# An antibody Fv against a DUF2599 protein, change by change

The binder covered a patch of helices and loops on a DUF2599 domain-containing protein from Micrococcaceae. This surface mixed aromatic and aliphatic side chains with exposed backbone groups and charged residues. Every structure and outcome below came from computer prediction, and none was confirmed by experiment.

Target, possibly one domain of the full protein: MNSIYPITADPWLGVDLYTNVYISTGGDADGQGWKINATPTTWGKANRAPHIWFAHRDELKTKAGRWNESVQEQLYCHIAGYPRSLPEYNLESWRPVVNWSISLAKYRCNPYSGAIS

Starting antibody Fv: VH: DVQLQESGPSLVKPSQTLSLTCSVTGDSITSGVWSWIRKFPGNRLEYMGYVTYDGIIFYNPSLKSRISITRDTSKNQYYLDLNSVTTEDTATYYCANLLLIYWGQGTLVTVSA VL: DIVLTQSPATLSVTPGNSVSLSCRASQSISSYLHWYQQKSHESPRLLIKFASQRHSGIPSRFSGSGSGTDFTLSINSVETEDFGMYFCQQSSLLPFTFGGGTKLEIK

The two are predicted to dock like this:
């Protein structure tokens, strides 16, 4: 790269919200699940307004190459309640589907098997 | 059981700051997520924002930079400040938990010259 | 913002009859739709959460249905204490939004 800041703008989104997205497995008790590990950029940490949540979802879904409703609600929970000092989101496919607001209020974004809404 | 109660002045002049307190009993404010909602004349409800147990804030973009939500964990209270009010801010103001299960009784704030 | 459109605006009913109230979302909200009752000079009271789950202590004559964009609150055999305002509210995306309300009044 010949520039300090080469920006490949997405005409719909502008800039990347996540800098490091990788998948790990075997973190659940049964070894059947997968986890998206995603580090928000400075831009991704600053841009958490509700109208940008779909941009967060679309970027992570593309970069991870896998998705389910559980990790989507976990993502929204992290955006809604993420402390700026916590640099990485860990979205775990094996967690039950719990609406992000319930998950934020009752489970700190980590709902477990048997969690109720 | 969690109980919430709003307090503050019932009359505020235009251009001033509307300031309300929510007193929470039956739970620590550091264990929950706490909201402000208002109801305008004519039965329109607006969700204003919240503060989390870690102090993370959401403000409804419709309020732009006029809104501030703060808390005092030693008093188990959280607060609403709404700057630069106009008569259009006349409403009944409610505090509630995030899930909107527990509501305060509501307090009518009139903005009038 | 997600717009919730409630209909009818007013519903007149004789006690003992059954009614249905409609809430329509401007985009899919899955089942993240909740119903509230508000009587004069009272705070909103949660009736139904997540489209169809009755909140603790709510009489069985209240029920909810729907998913996606179309939701219904049903009140079987309306009682005199049921008159008042009814609001739907969505928790799919921020900001949370409310419908414009349906007034349930005695015929």
């Amino acid at each position: 790269m010949n520039s300090i800041y080469p920006i490949t703008a997405d005409p719909w989104l502008g800039v990347d919200l996540y800098t490091n997205v990788y998948i790990s497995t075997g973190g659940d008790a049964d070894g059947q699940g997968w986890k998206i590990n995603a580090t928000p950029t400075t831009w991704g940490k600053a841009n958490r307004a509700p109208h940008i949540w779909f941009a967060h979802r679309d970027e992570l879904k593309t970069k991870a190459g896998r998705w389910n409703e559980s990790v989507q609600e976990q993502l929204y929970c992290h955006i809604a309640g993420y402390p700026r000092s916590l640099p990485e989101y860990n979205l775990e496919s094996w967690r039950p589907v719990v609406n992000w607001s319930i998950s934020l209020a009752k489970y700190r974004c980590n709902p477990y098997s048997g969690a109720i809404s | 059981d969690v109980q919430l109660q709003e307090s503050g002045p019932s009359l505020v002049k235009p251009s001033q700051t509307l300031s309300l307190t929510c007193s929470v009993t039956g739970d620590s404010i550091t264990s929950g997520v706490w909201s402000w909602i208002r109801k305008f004349p004519g039965n329109r409800l607006e969700y204003m924002g919240y503060v989390t147990y870690d102090g993370i804030i959401f403000y409804n973009p419709s309020l732009k930079s006029r809104i501030s939500i703060t808390r005092d964990t030693s008093k188990n209270q959280y607060y609403l400040d709404l700057n630069s009010v106009t008569t259009e801010d006349t409403a009944t103001y409610y505090c509630a938990n995030l899930l909107l299960i527990y509501w305060g009784q509501g307090t009518l704030v009139t903005v009038s010259a | 913002d997600i717009v919730l459109t409630q209909s009818p605006a007013t519903l007149s009913v004789t006690p003992g009859n059954s009614v249905s109230l409609s809430c329509r979302a401007s985009q899919s909200i899955s089942s993240y739709l909740h119903w509230y009752q508000q009587k004069s000079h009272e705070s909103p009271r949660l009736l139904i959460k997540f489209a169809s789950q009755r909140h603790s202590g709510i009489p069985s004559r209240f029920s909810g249905s729907g998913s996606g964009t179309d939701f219904t609150l049903s009140i079987n055999s309306v009682e005199t204490e049921d008159f008042g305002m009814y609001f739907c509210q969505q928790s799919s995306l921020l900001p949370f939004t409310f419908g414009g309300g349906t007034k349930l009044e005695i015929k």

Residues are numbered sequentially along each chain, without an antibody numbering scheme. Each variant was made from the best design so far, called the template, and compared with it. Changes were discarded unless described as carried forward.

## Heavy-chain L98W/L99E

The L98W/L99E variant ranked far worse than the starting template. In CDR-H3, heavy-chain L98 had rested against target S101 and L104, and L99 against target S101, I102 and A105. The variant could not be placed reliably on the target. Added bulk, a buried charge or both may have been responsible.

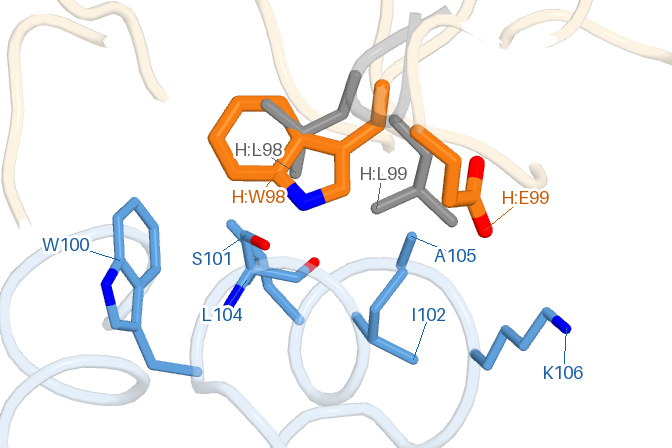
Heavy-chain L98W/L99E beside target S101, I102, L104 and A105, with old side chains gray, new ones orange and target residues blue. The close-ups each come from a single predicted structure, whose polar contacts are dashed; the text counts only contacts that most of the models share.

## Heavy-chain Y50G

Y50G underperformed in silico. This CDR-H2 tyrosine had lain against target A80 and hydrogen-bonded to its backbone, whereas glycine made no lasting contact. Heavy-chain Y53, I56 and F58 also lost contacts, suggesting that the ring helped seat the whole loop.

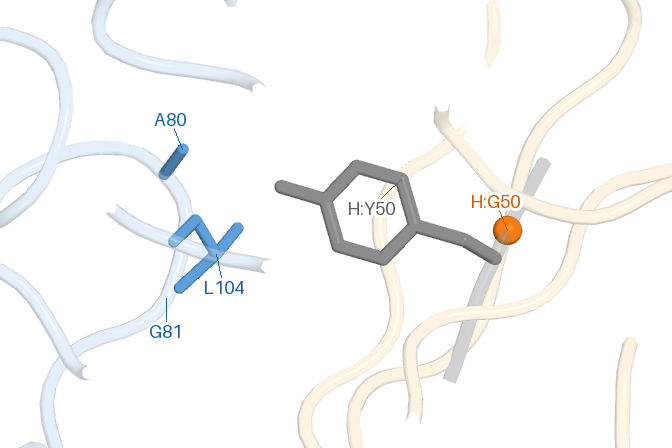
Heavy-chain Y50G with target A80, G81 and L104.

## Heavy-chain L98N

L98N gave a poorer predicted binder. Leucine had covered target S101 and L104, but the similarly sized, polar asparagine only grazed S101. New contacts formed elsewhere, while heavy-chain Y53 lost its hydrogen bond to the target L104 backbone and heavy-chain D54 its salt bridge with target R108. The site appeared to prefer a nonpolar side chain.

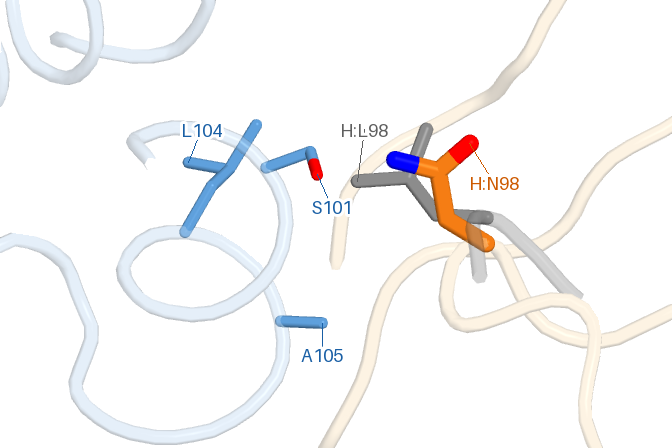
Heavy-chain L98N near target S101, L104 and A105.

## Light-chain S30R/L94P

S30R/L94P ranked better, and both changes were carried forward into the template. In CDR-L1, S30 had hardly reached target E69, whereas the long, positive arginine formed salt bridges with target E69 and E73. In CDR-L3, proline kept leucine's contacts with target P50, W53 and W100, perhaps while stiffening the loop.

Light-chain Y32 lost its hydrogen bond to target E69, and heavy-chain Y50 and P61 gained contact with target L104 and P50, respectively. Charge pairing was a plausible source of the gain, but neither change was tested alone.

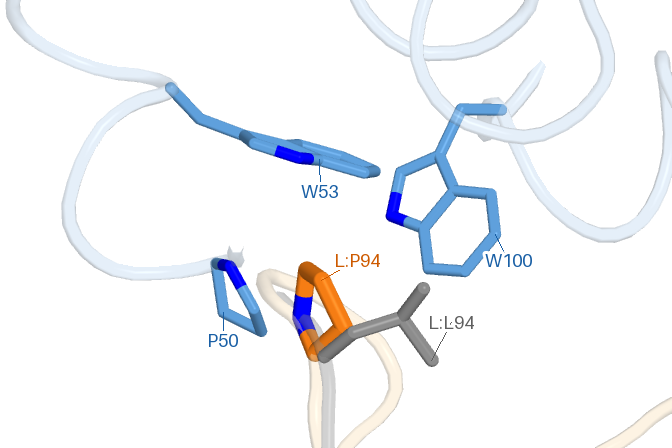
Light-chain L94P among target P50, W53 and W100.

## Light-chain Y32R

Y32R was predicted to be severely damaging. The CDR-L1 tyrosine had leaned on target E73 and N99, and with arginine no dependable complex emerged. Nearby acidic residues were not enough to favor another positive charge, possibly because the flat ring supplied a fit that arginine could not.

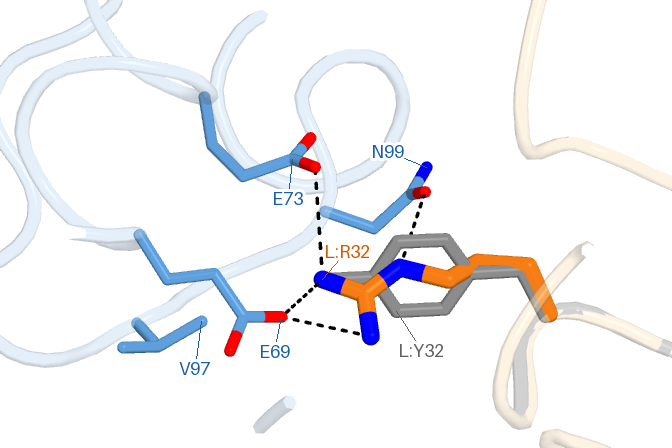
Light-chain Y32R with target E69, E73, V97 and N99.

## Heavy-chain L99G

By the model, L99G was far less likely to bind. Leucine had spanned target S101, I102 and A105, while glycine retained only a faint contact with I102. The polar bonds from heavy-chain Y53 and D54 disappeared too. Lost hydrophobic packing, perhaps with a looser loop, probably outweighed the contacts gained elsewhere.

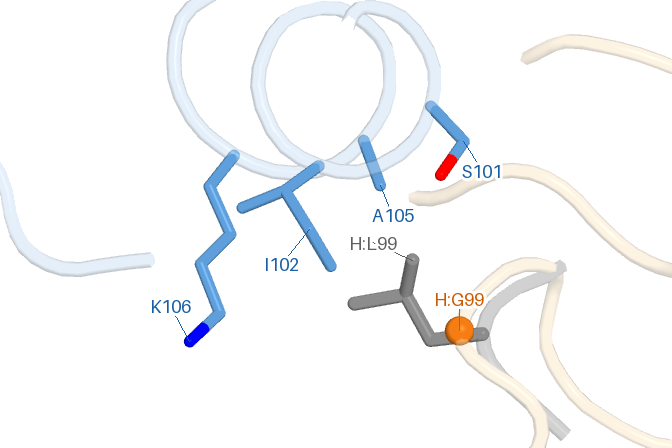
Heavy-chain L99G beside target S101, I102, A105 and K106.

## Heavy-chain I56S/L98N

I56S/L98N underperformed the template by a wide margin. Heavy-chain I56 had sat on the target loop at G81, Y82 and P83, and heavy-chain L98 on target S101 and L104. With both made polar, the binding orientation became uncertain. L98N had already hurt on the earlier template, so the share due to I56S remained unknown.

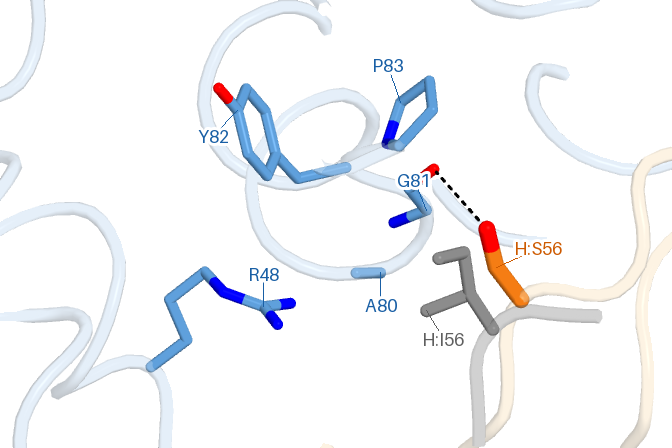
Heavy-chain I56S near target G81, Y82 and P83.

## Heavy-chain Y50N/light-chain P95D

Heavy-chain Y50N/light-chain P95D ranked worse. Asparagine kept neither the tyrosine's hydrogen bond to target A80 nor its contact with L104, while aspartate still met target P50 as proline had. Heavy-chain Y53 and D54 lost their polar bonds, and light-chain L93 parted from target Y76. The result resembled Y50G, although P95D may have contributed.

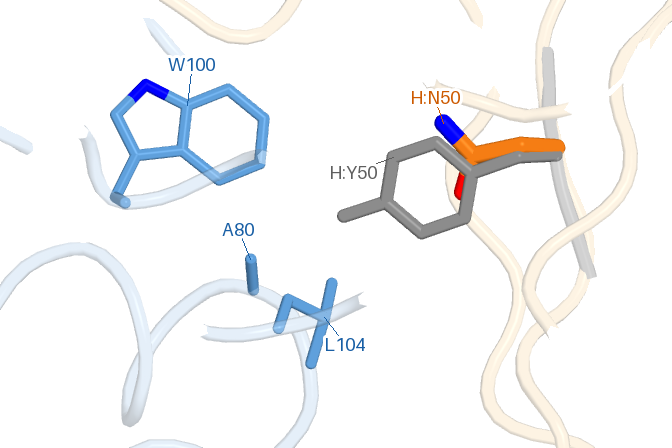
Heavy-chain Y50N with target A80, W100 and L104.

## Heavy-chain T52V/L99S

T52V/L99S was a much poorer predicted binder. Valine settled against target G81 and L104, where threonine had only brushed L104. Serine, however, reduced leucine's broad contact to a slight touch on target I102, and the heavy-chain Y53 and D54 bonds were again lost. The likeness to L99G pointed toward L99S, but T52V was never assessed separately.

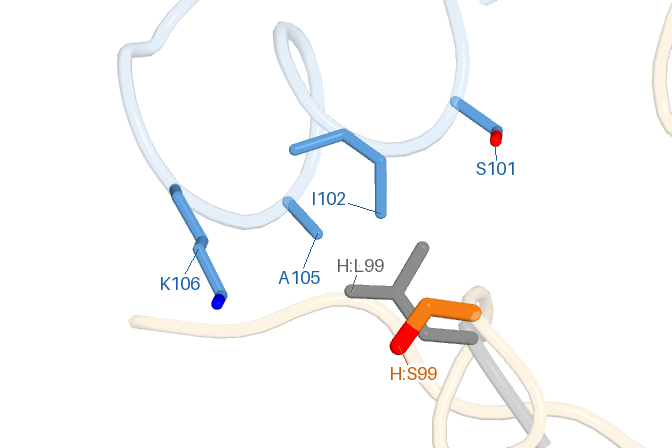
Heavy-chain L99S next to target S101, I102, A105 and K106.

## Light-chain K49V

The framework change K49V ranked far worse. Lysine had only skimmed target S117, valine made no consistent contact, and light-chain S91 gained a hydrogen bond to target N99. These contacts did not explain so large a drop.

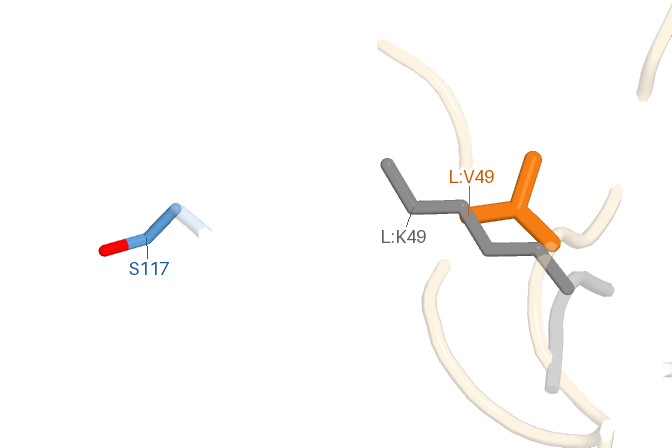
Light-chain K49V and target S117.

## Heavy-chain D54V

D54V was predicted to be tolerated, ranking about level with the template, which kept its aspartate. The salt bridge with target R108 gave way to a marginal contact with target G81. That bridge apparently contributed little, as often happens when water competes for surface charges. Its loss was therefore unlikely to explain the earlier declines.

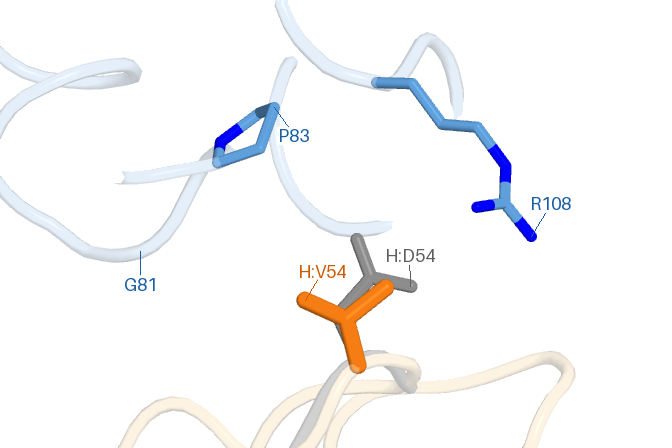
Heavy-chain D54V with target G81, P83 and R108.

## Heavy-chain Y53I

Y53I strongly underperformed in silico. The CDR-H2 tyrosine had pressed against target L104 and R108 and hydrogen-bonded to the L104 backbone. Isoleucine, shorter and without a hydroxyl, scarcely reached R108. Both the ring and its hydrogen bond may have mattered, since the change removed them together.

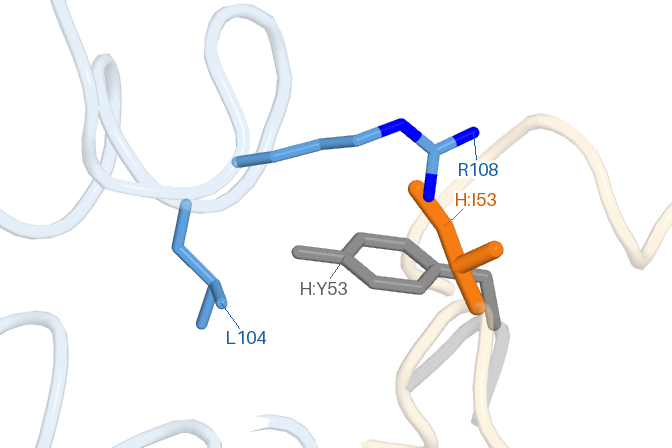
Heavy-chain Y53I beside target L104 and R108.

## Light-chain L93P

The model judged L93P much less likely to bind. In the template, this CDR-L3 leucine lay against target F54 and Y76, but the variant had no trustworthy placement. Proline probably removed hydrophobic reach and, directly before light-chain P94 and P95, may have distorted the loop.

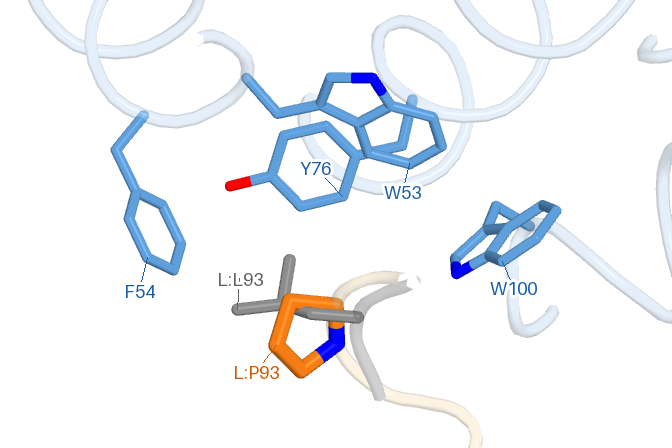
Light-chain L93P among target W53, F54, Y76 and W100.

## Heavy-chain V33D

V33D was predicted to be highly damaging. The CDR-H1 valine had made only glancing contact with target L104 and A105, yet aspartate left the complex poorly defined. A charge beside this nonpolar patch would probably shed water without finding a partner, so even a lightly engaged position could be restrictive.

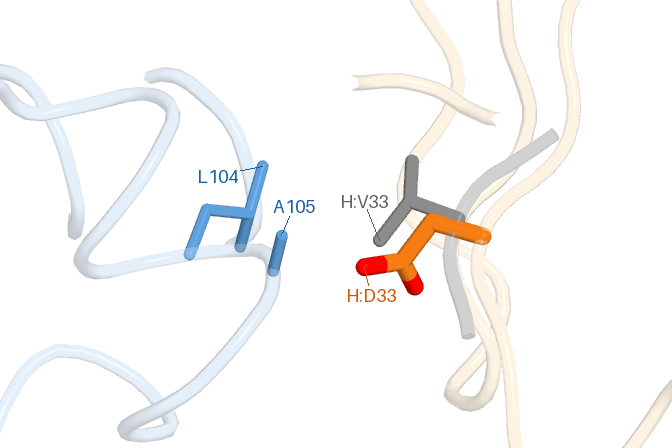
Heavy-chain V33D laid onto the template's pose, with target L104 and A105.

## Heavy-chain Y50I

Y50I ranked far below the template. Tyrosine had bonded to the target A80 backbone and contacted target L104, while the isoleucine variant could not be positioned with confidence. Alongside the glycine and asparagine results, this suggested a need for tyrosine's shape and hydroxyl that hydrophobicity alone did not meet.

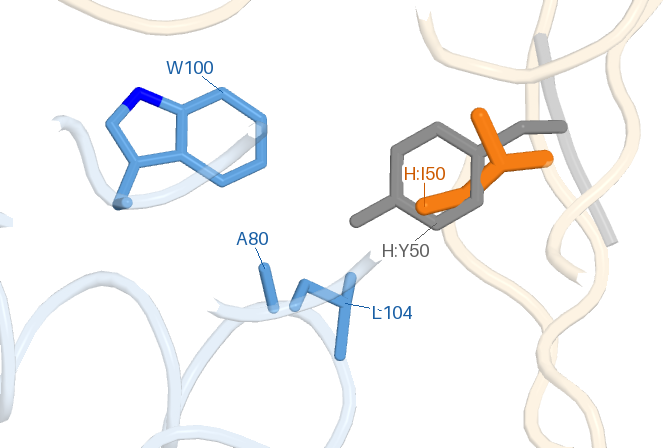
Heavy-chain Y50I near target A80, W100 and L104.

## Light-chain F50Q

F50Q outperformed the template in silico and was carried forward. The CDR-L2 phenylalanine had touched target N99, I102 and S117. Glutamine kept the I102 contact and hydrogen-bonded to S117, so an amide may have suited this partly polar site better.

Light-chain S91 also gained a hydrogen bond to target N99, though poorer variants had shown that bond too. Heavy-chain D54 traded its salt bridge for contact with target P83, and light-chain R30 lost its bridge to target E73.

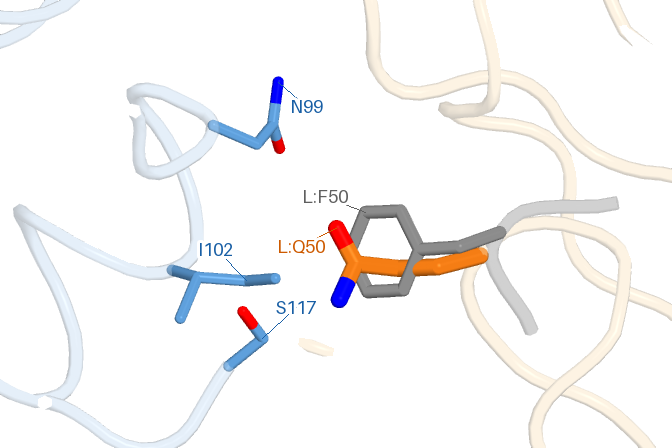
Light-chain F50Q with target N99, I102 and S117.

## The final design: light-chain S30R/L94P/F50Q

The best design combined light-chain S30R/L94P/F50Q with the original heavy chain. It ranked far better than the start, and its interface was predicted with confidence.

Final sequences: VH: DVQLQESGPSLVKPSQTLSLTCSVTGDSITSGVWSWIRKFPGNRLEYMGYVTYDGIIFYNPSLKSRISITRDTSKNQYYLDLNSVTTEDTATYYCANLLLIYWGQGTLVTVSA VL: DIVLTQSPATLSVTPGNSVSLSCRASQSIRSYLHWYQQKSHESPRLLIKQASQRHSGIPSRFSGSGSGTDFTLSINSVETEDFGMYFCQQSSLPPFTFGGGTKLEIK

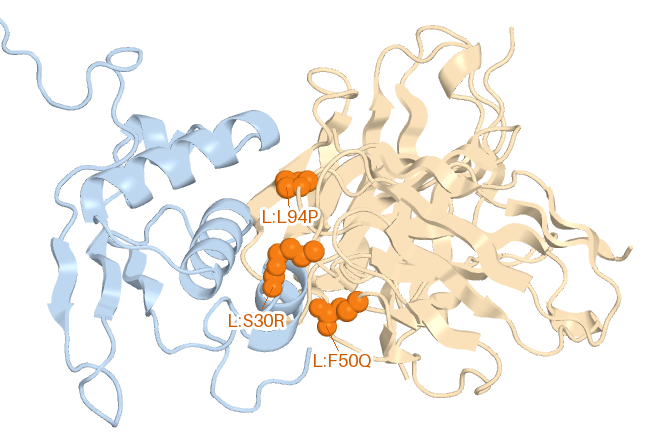
The whole final complex, with the target pale blue, the binder pale orange and the side chains of light-chain S30R/L94P/F50Q as orange spheres.

## What the predictions favored

On the heavy chain, the predictions favored leucines at 98 and 99 against the target helix bearing S101, I102, L104 and A105. They also favored tyrosines at 50 and 53, which combined packing with hydrogen bonds to the target backbone at A80 and L104. The charge on heavy-chain D54 was dispensable.

On the light chain, they favored tyrosine at 32 against target E73 and N99, leucine at 93 against target F54 and Y76, and glutamine at 50 within reach of target S117. Light-chain R30, facing target E69, and light-chain P94, against target P50, W53 and W100, were supported only as a pair.

The changes to avoid were those that shrank the CDR-H3 leucines or made them polar, replaced the contacting tyrosines, or introduced aspartate at heavy-chain 33 or proline at light-chain 93. Light-chain K49 was also best retained, despite its minimal contact with the target.